# Substitutions in a minibinder against a hemerythrin domain-containing protein

The target was a hemerythrin domain-containing protein: MIGKLTMQHENITNHTTALRAAGRKDDRAAAAAAAAVLGELLHPHTRLEERGLFAEMRTDEMFTEHIDSLCAEHEVIDAELAAICGGDLSRVDPLLNLLANHIDREENGLFPAALVYLDDVHWDRLHEPETPDAGAVAAAHGHSHPHGVGHQHAQL

The starting design was a 65-residue minibinder: MSKEEKLEKAFERFEEGLREKMGFTEAELDIIRKVYEELPKDPDISLWEFIDGLSRAYLKVRRSR

The predicted pose of the binder on its target:
């Protein structure tokens, strides 16, 4: 769980470069396009957090208020992305600062706390097998997945 | 429960987790205890700010293993 979330944070962070550049150029079309891509990465990521690790940690009174705060920040991030897509580029820098601080608090605060405080029962629930998506018609072609895993020597 | 008692309980649980689940030595726990002793000096520190400080201390010790 935490390893997957951390990899998603790296990918999200890598995609902030295009949005920052578009904001500096005051390029509304490029900013809207970059914000849309970033939102496509963020939305499934924040859902995974809220349905997984956050739900488990919220059951402990020690974490409830902080988890609520992180979830509220997800809503603010979504609203800022929507405003940027709509052409309000004044929100680019505030969004990027919020996102960086949000990721920092998760990776350096929340995730270590989860590793130290959560019991094996919590981790077992977080690692329960998901019902497979209807795998694409994978049998016909061997490597067809909704998110194909490249098994090659090359990067990607 | 008072704020001071909440912080103390949070630290006790953290230390137990480090010793029992993460296998921290007493020398490593002493490093964490020193961080704990400095954190309560801010009378306005929130429970989460306190745990955040402990988490960052944990990462520092883990990286030095």
């Amino acid at each position: 769980m935490i390893g997957k979330l951390t990899m998603q944070h790296e990918n999200i962070t890598n995609h902030t470069t295009a949005l920052r550049a578009a904001g500096r150029k005051d390029d509304r079309a490029a900013a809207a396009a970059a914000a849309a891509v970033l939102g496509e990465l963020l939305h499934p990521h924040t859902r995974l957090e809220e349905r997984g690790l956050f739900a488990e940690m919220r059951t402990d009174e020690m974490f409830t208020e902080h988890i609520d705060s992180l979830c509220a920040e997800h809503e603010v991030i979504d609203a800022e992305l929507a405003a940027i897509c709509g052409g309000d580029l004044s929100r680019v820098d505030p969004l990027l600062n919020l996102l960086a601080n949000h990721i920092d608090r998760e990776e350096n605060g929340l995730f270590p706390a989860a590793l130290v405080y959560l019991d094996d029962v919590h981790w077992d629930r977080l690692h329960e097998p998901e019902t497979p998506d209807a795998g694409a018609v994978a049998a016909a072609h061997g490597h067809s997945h909704p998110h194909g895993v490249g098994h090659q020597h090359a990067q990607l | 429960m008072s704020k001071e008692e909440k912080l103390e309980k949070a630290f006790e649980r953290f230390e137990e987790g480090l010793r029992e689940k993460m296998g921290f030595t007493e020398a490593e726990l002493d490093i964490i205890r020193k961080v704990y002793e400095e954190l309560p000096k801010d009378p306005d520190i929130s429970l989460w700010e306190f745990i955040d400080g402990l988490s960052r201390a944990y990462l520092k010790v883990r990286r030095s293993r």

All structures and binding effects described here were computed, not measured.

## Helix 3 and its surroundings

Step 1 introduced I51M+L54F+L59A into the starting design, the initial reference, and predicted binding was much weaker. In the binder's helix 3, I51 had rested against target M62 and F63, L59 against target N108 and P112, and L54 had grazed target Y117. The variant could not be placed reliably. Reshaping two hydrophobic side chains while truncating a third may have spoiled the fit.

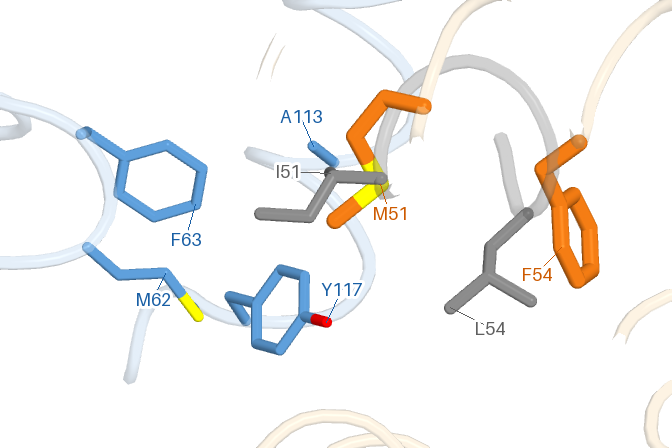
I51M+L54F laid onto the reference pose, with old side chains gray, new ones orange and target M62, F63, A113 and Y117 blue. The close-ups each come from a single predicted structure, whose polar contacts are dashed; a bond that most other predictions lack is treated as absent in the text.

Step 2, M1P+S2T+D52L, also gave much weaker predicted binding. The binder's first two residues lay in a loop with no lasting target contact, and its D52 only brushed target N108 and G109. No dependable pose emerged. Losing a charged side chain near the interface is one possible cause, but such light contacts do not explain so large a drop.

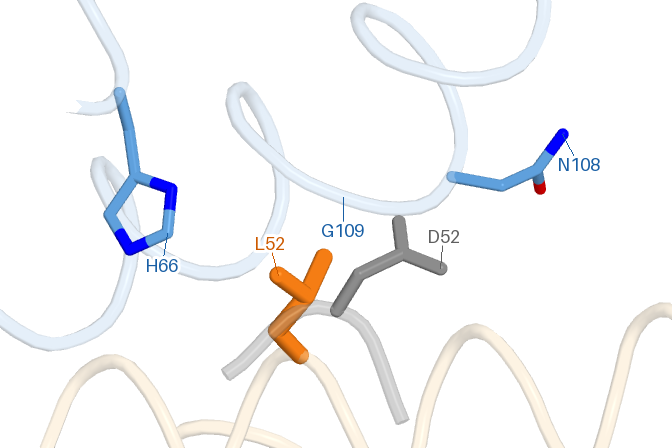
D52L beside target H66, N108 and G109.

With Y58F+R62Y in step 3, predicted binding was essentially unchanged, and the reference stayed. Binder F58 lay against target P112 and V116 just as the tyrosine had, suggesting that this nonpolar patch needed the ring more than the hydroxyl. Binder position 62 exchanged a faint touch on target L115 for one on A154.

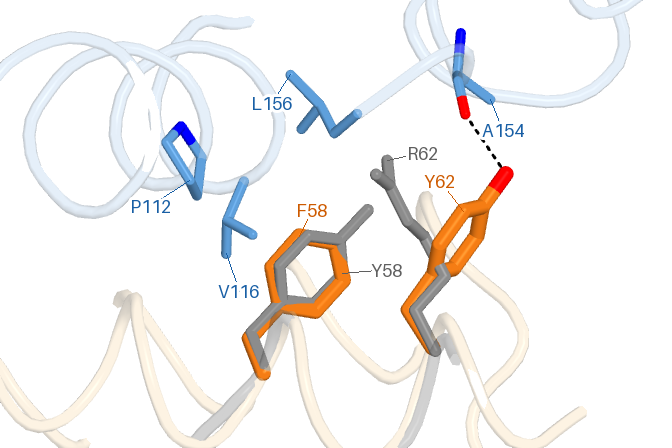
Y58F+R62Y near target P112, V116, A154 and L156, with the old binder laid onto the new pose.

## Helices 1 and 3 around target M62, V116 and Y117

Step 4 tried M22F+R62Y, and predicted binding was weaker. In helix 1, binder M22 had only skimmed target L115, whereas F22 settled against L115 and V116. Binder Y62, however, found no steady partner. Binder W48 gained target R105 but lost F63 and its hydrogen bond to H66, and binder K21 lost its bond to the target Y117 backbone. These losses may have outweighed the added packing.

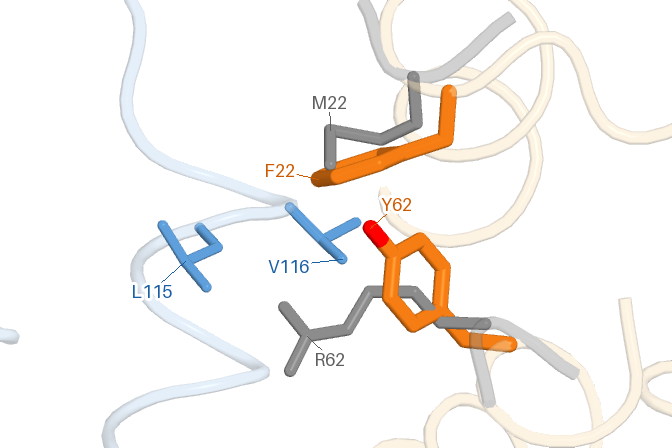
M22F+R62Y with target L115 and V116.

R13H+L47W+R63Q, in step 5, made predicted binding far weaker. Binder R13 had formed a salt bridge with target D60 and leaned on Y117, binder L47 had met target M62, and binder R63 had grazed target N108. The variant had no reliable placement. A shorter, mostly neutral histidine or a bulky tryptophan could each have disturbed the fit, and their effects could not be separated.

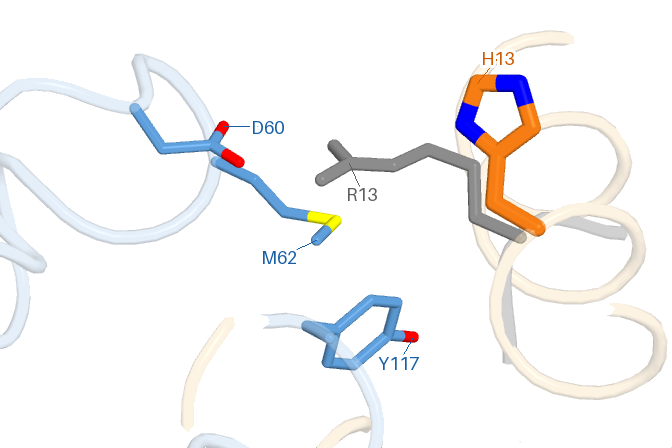
R13H laid onto the reference pose, near target D60, M62 and Y117.

Step 6 tried M22F+S46T+Y58F, and predicted binding was stronger, so all three substitutions entered the reference. Binder F22 again covered target L115 and V116, F58 kept target P112 and V116, and loop position 46 still had no steady contact. Binder K21 again lost its bond to target Y117, but unlike in step 4, binder W48 kept its contacts. Aromatic packing at position 22 plausibly helped once the rest of the interface held, although no variant isolated it.

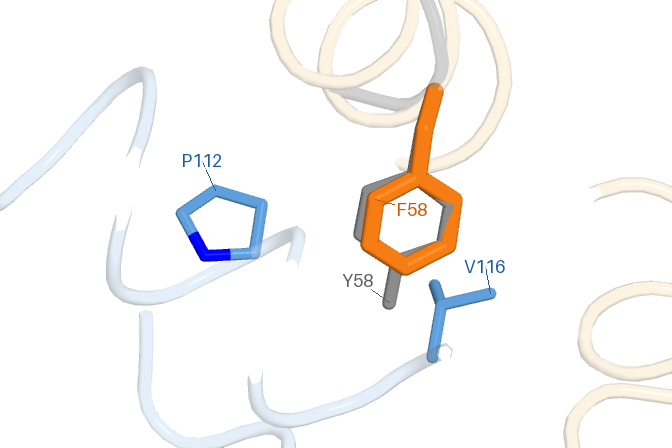
Y58F against target P112 and V116, with the old binder laid onto the new pose.

After F14I+K21I+I51Y in step 7, predicted binding was much weaker. Binder F14 had lain against target V116 and Y117, K21 had hydrogen-bonded to the backbone of target V116 and L118, and I51 had contacted target M62 and F63. No trustworthy pose remained. Isoleucine supplies neither an aromatic face nor a side-chain hydrogen bond, and tyrosine may have been too large for position 51.

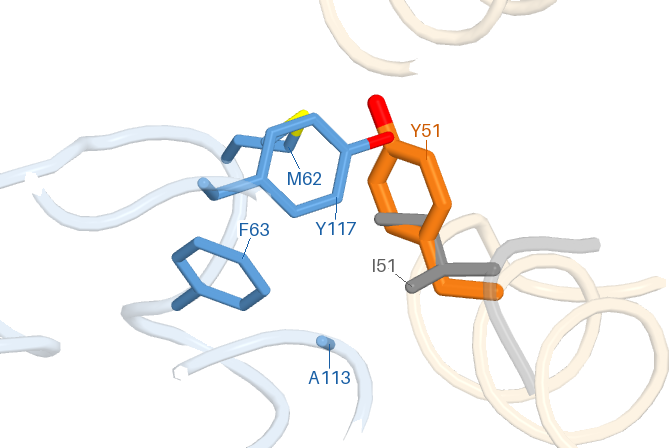
I51Y laid onto the reference pose, among target M62, F63, A113 and Y117.

Step 8 brought L18F+L47I and far weaker predicted binding. Binder position 18, in helix 1, still met target V116, but I47, in helix 3, scarcely reached target M62. Binder W48 lost target F63, G109 and its hydrogen bond to H66. New contacts from binder A10, F14 and W48 to target M62, A113 and R105, respectively, apparently did not compensate. Both substitutions preserved hydrophobicity, which suggests that shape mattered here.

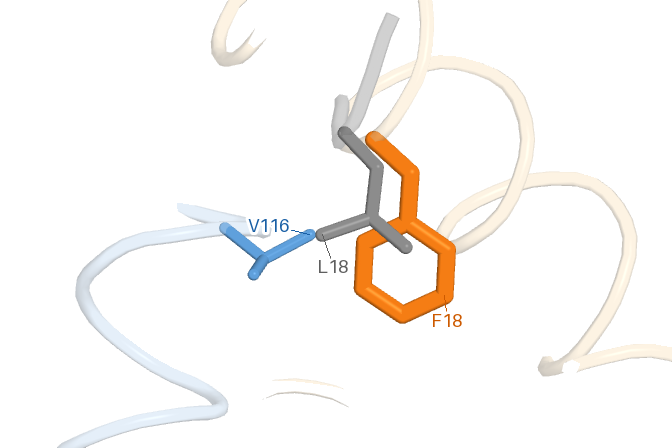
L18F next to target V116.

In step 9, F11Y+R63S left predicted binding about level and was not carried forward. Binder F11 had brushed target Y117, and binder R63 had brushed target N108. Neither replacement held a steady contact, so these marginal touches probably contributed little.

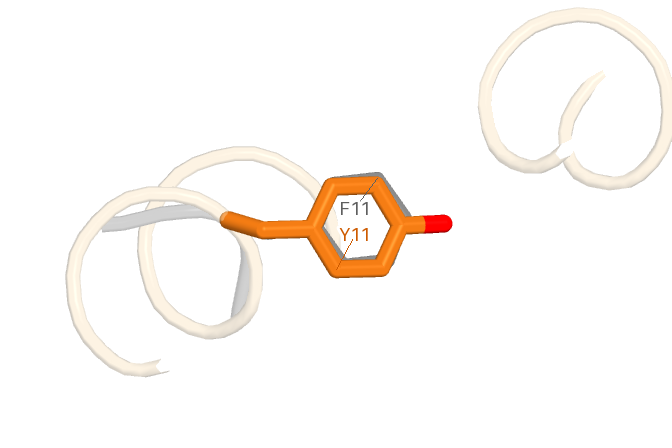
F11Y, with no target residue close enough to be drawn.

Step 10 combined L18I+L47V+D52Y, for which weaker binding was predicted. Binder I18 retained target V116, while the shorter V47 hardly reached target M62. Binder Y52 lay against target N108 and G109 and hydrogen-bonded to D104, and binder R62 gained target L156. Meanwhile, binder R56 lost its salt bridge to target D104 and its contact with N108, and binder S55 lost its bond to the target A113 backbone. The tyrosine seems to have gained partners at its neighbour's expense.

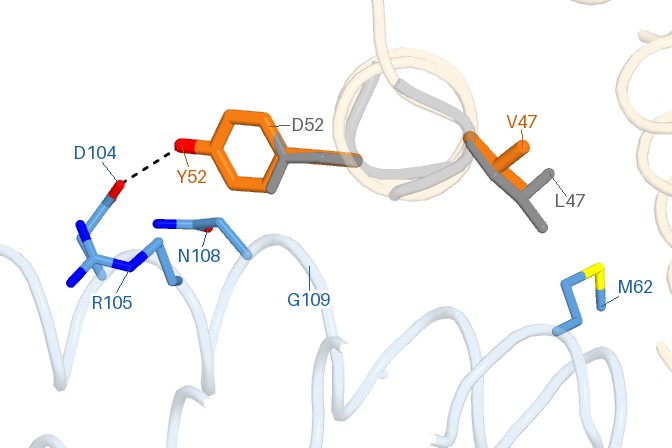
L47V+D52Y with target M62, D104, R105, N108 and G109.

Step 11's R13I+I51V left predicted binding much weaker. Binder I13 kept target Y117 but gave up M62 and the D60 salt bridge, while binder V51 met target H66 instead of M62 and F63. The binder shifted, and its W48 lost target F63, G109 and the H66 hydrogen bond. Valine is only one carbon smaller than isoleucine, but it may have underfilled the site; the lost arginine could also have contributed.

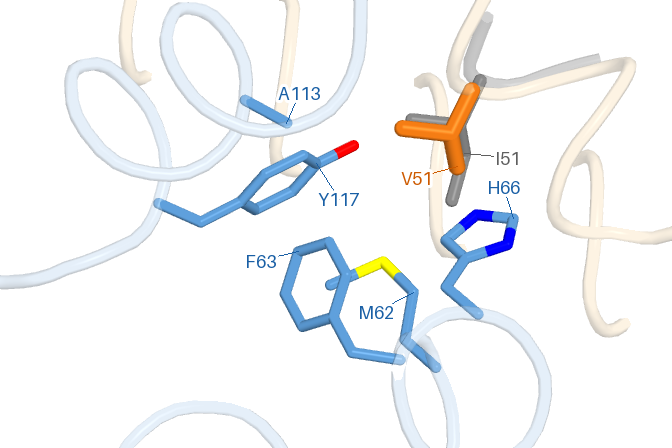
I51V among target M62, F63, H66, A113 and Y117.

For F11V+F14N, step 12, the prediction was far weaker binding. Binder F14 had covered target V116 and Y117, and the variant could not be positioned with confidence. A small polar amide is a poor match for that hydrophobic surface. Since binder F11 only grazed target Y117, F14N is the likelier cause, though F11V might have disturbed the binder's own packing.

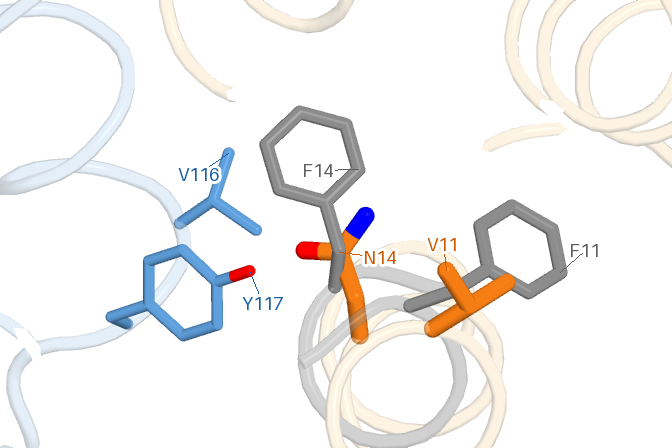
F11V+F14N laid onto the reference pose, by target V116 and Y117.

## Helix 3, from target H66 to the target's tail

Step 13 made the substitutions F22L+W48H+R62W, and predicted binding became weaker. Binder L22 only skimmed target V116, where phenylalanine had covered both L115 and V116. Binder W48 had touched target F63, H66, G109, L110 and A113; histidine kept only H66, without the hydrogen bond. Binder W62 grazed target H143 in place of arginine's bond to the A154 backbone. Binder K21 regained its bond to target Y117, apparently too little to offset these losses.

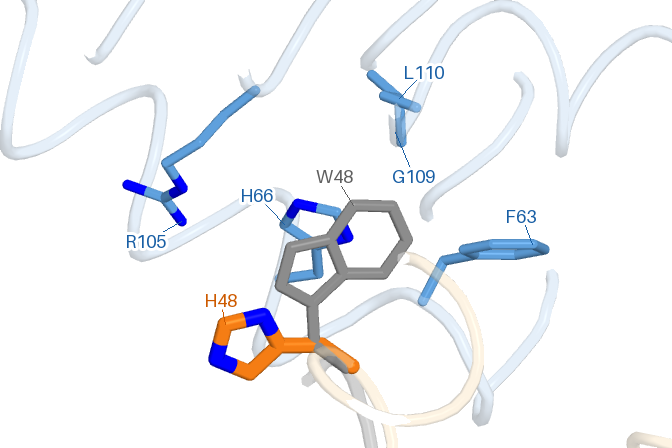
W48H with target F63, H66, R105, G109 and L110.

With W48I+R62Y in step 14, predicted binding became stronger, and this design became the reference. Binder I48 rested on target E65 and H66, giving up tryptophan's broader contacts and hydrogen bond. Binder Y62 traded arginine's bond to target A154 for packing against H151 and L156 in the target's C-terminal tail. R62Y had brought no gain in steps 3 and 4, so any benefit from its ring probably depended on the surrounding substitutions. The gain belongs to the pair.

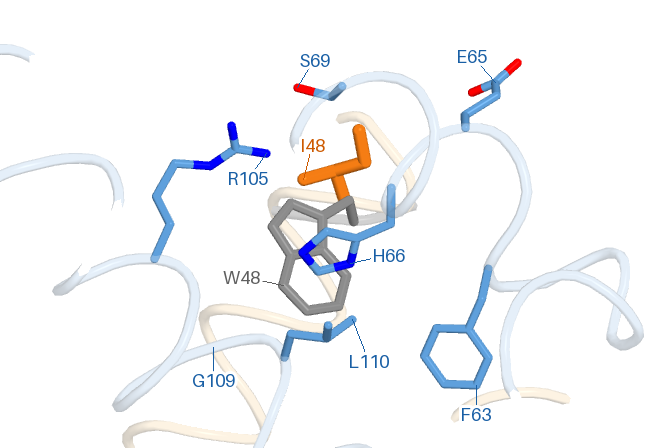
W48I near target F63, E65, H66, S69 and G109.

D52S+L54K followed in step 15, with much weaker predicted binding. Binder D52 had only brushed target N108 and G109, and binder L54 target Y117, yet no reliable pose survived. The contacts do not account for this. A charge at position 54 might have upset the binder's hydrophobic core.

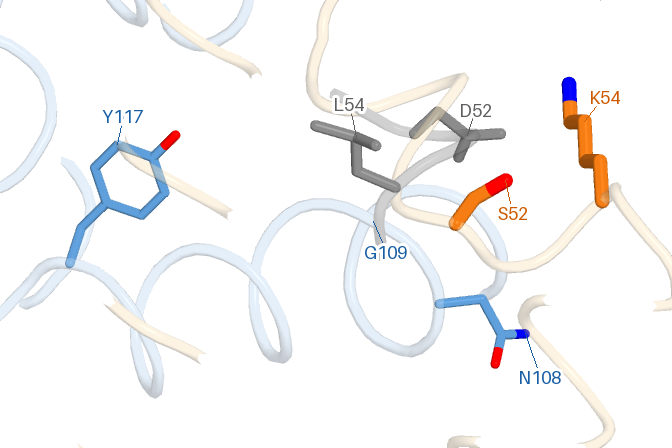
D52S+L54K with target N108, G109 and Y117.

## Helix 1, facing target D60 and V116 to D119

In step 16, K21N+F58V made predicted binding far weaker. Binder K21 had hydrogen-bonded to the backbone of target V116, Y117 and L118 and, through its own backbone, to target H151. Binder F58 had rested on target P112, V116 and L156. The variant's placement was uncertain, and both shorter side chains may have lacked the reach to keep these partners.

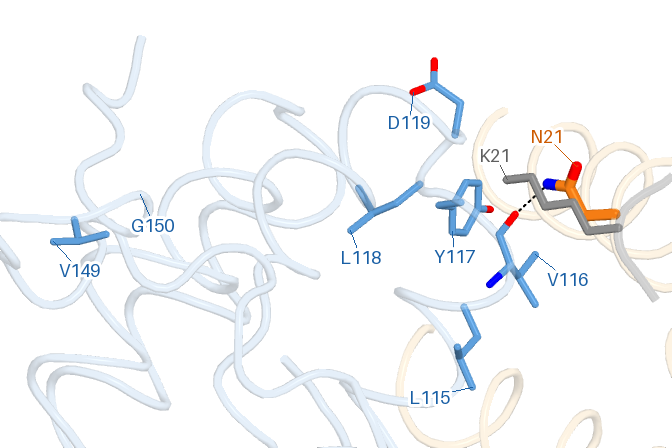
K21N beside target L115 to D119, V149 and G150.

Step 17, R13D+E16A+S64A, made no appreciable difference to predicted binding, and the reference was kept. Binder positions 16 and 64 had no steady target contact before or after. Binder D13 lost the salt bridge to target D60 but still touched Y117. Tolerance of a charge reversal suggests that the bridge was dispensable here, and shifts suspicion in steps 5 and 11 toward L47W and I51V.

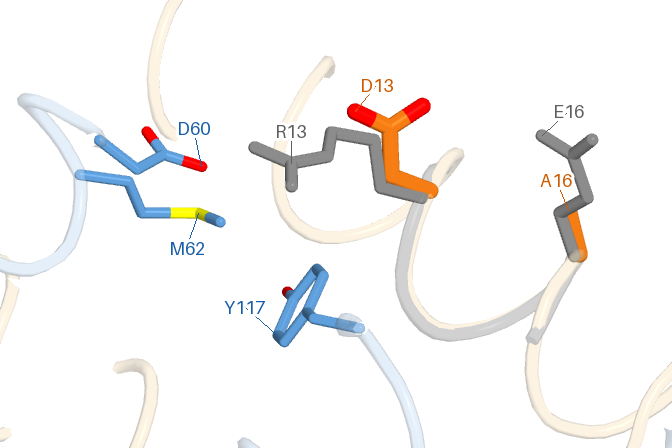
R13D+E16A near target D60, M62 and Y117.

G17R+K21I, in step 18, gave weaker predicted binding. Binder G17 had scarcely met target V116; arginine there bonded to the backbone of target V116 and L118, lay against V116 and Y117, and formed a salt bridge with D119. Binder I21 lost all steady contact. The new arginine thus took over much of the lysine's role, but apparently did not replace it fully.

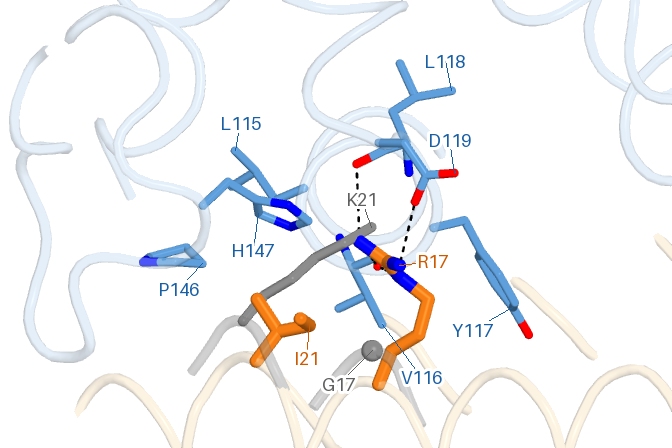
G17R+K21I with target L115 to D119, P146 and H147.

Step 19 paired K21R+D52G, and predicted binding was much weaker. Binder R21 kept the bonds to the backbone of target V116, Y117 and L118 and leaned on L118 and D119, but lost the H151 bond. Binder G52 made only glancing contacts. The binder shifted: its A10 and R13 gained target M62 and its I48 gained F63, while its L18 lost target V116 and its F22 lost L115 and V116. Glycine may have loosened helix 3, or the larger arginine may have displaced helix 1.

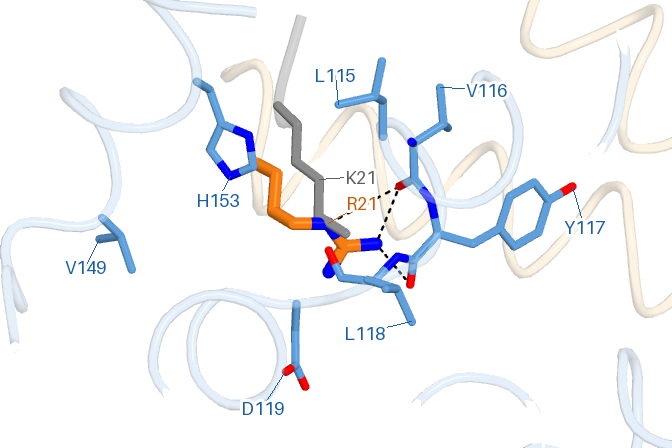
K21R beside target L115 to D119, V149 and H153.

## The whole interface

The best design came from step 14. It carried M22F+S46T+W48I+Y58F+R62Y, and its predicted binding was stronger than the starting design's, with a confidently modelled interface.

Its sequence was: MSKEEKLEKAFERFEEGLREKFGFTEAELDIIRKVYEELPKDPDITLIEFIDGLSRAFLKVYRSR

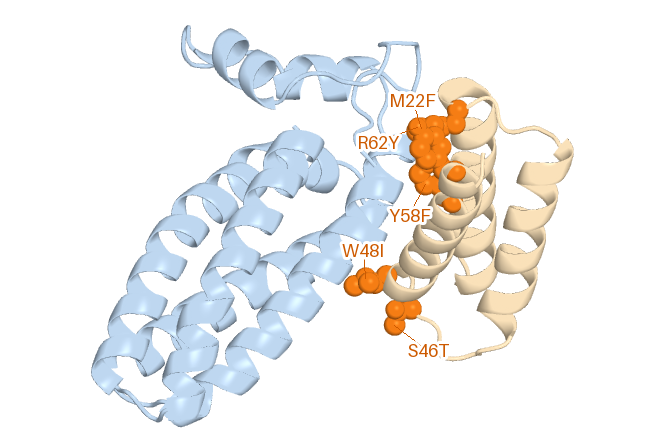
The final complex, with the target pale blue, the binder pale orange and side chains that differ from the start as orange spheres.

The predictions favored hydrophobic cover over target P112, L115, V116 and Y117, supplied by binder F14, L18, F22, F58 and L59. Aromatic rings suited positions 14, 22 and 58. Against target M62 and F63, they favored binder L47 and I51; every variant that altered either fared worse, although always alongside other substitutions. Binder I48 and Y62 were favored as a pair, meeting target E65 and H66 at one end and the tail at the other.

Among polar contacts, the favored design kept binder K21 bonded to the target backbone at V116 to L118. It also kept the small S55 against the backbone of target G109 and A113, and the positive R56 opposite target D104, though neither was ever substituted. The salt bridge from binder R13 appeared optional.

The predictions argued against shrinking the aromatic side chains at binder positions 14, 22 and 58, reshaping 18, 47 or 51, and replacing K21. They also disfavored every combination that changed binder D52 or L54, lightly as those touched the target, and often disfavored new contacts gained at the cost of established ones.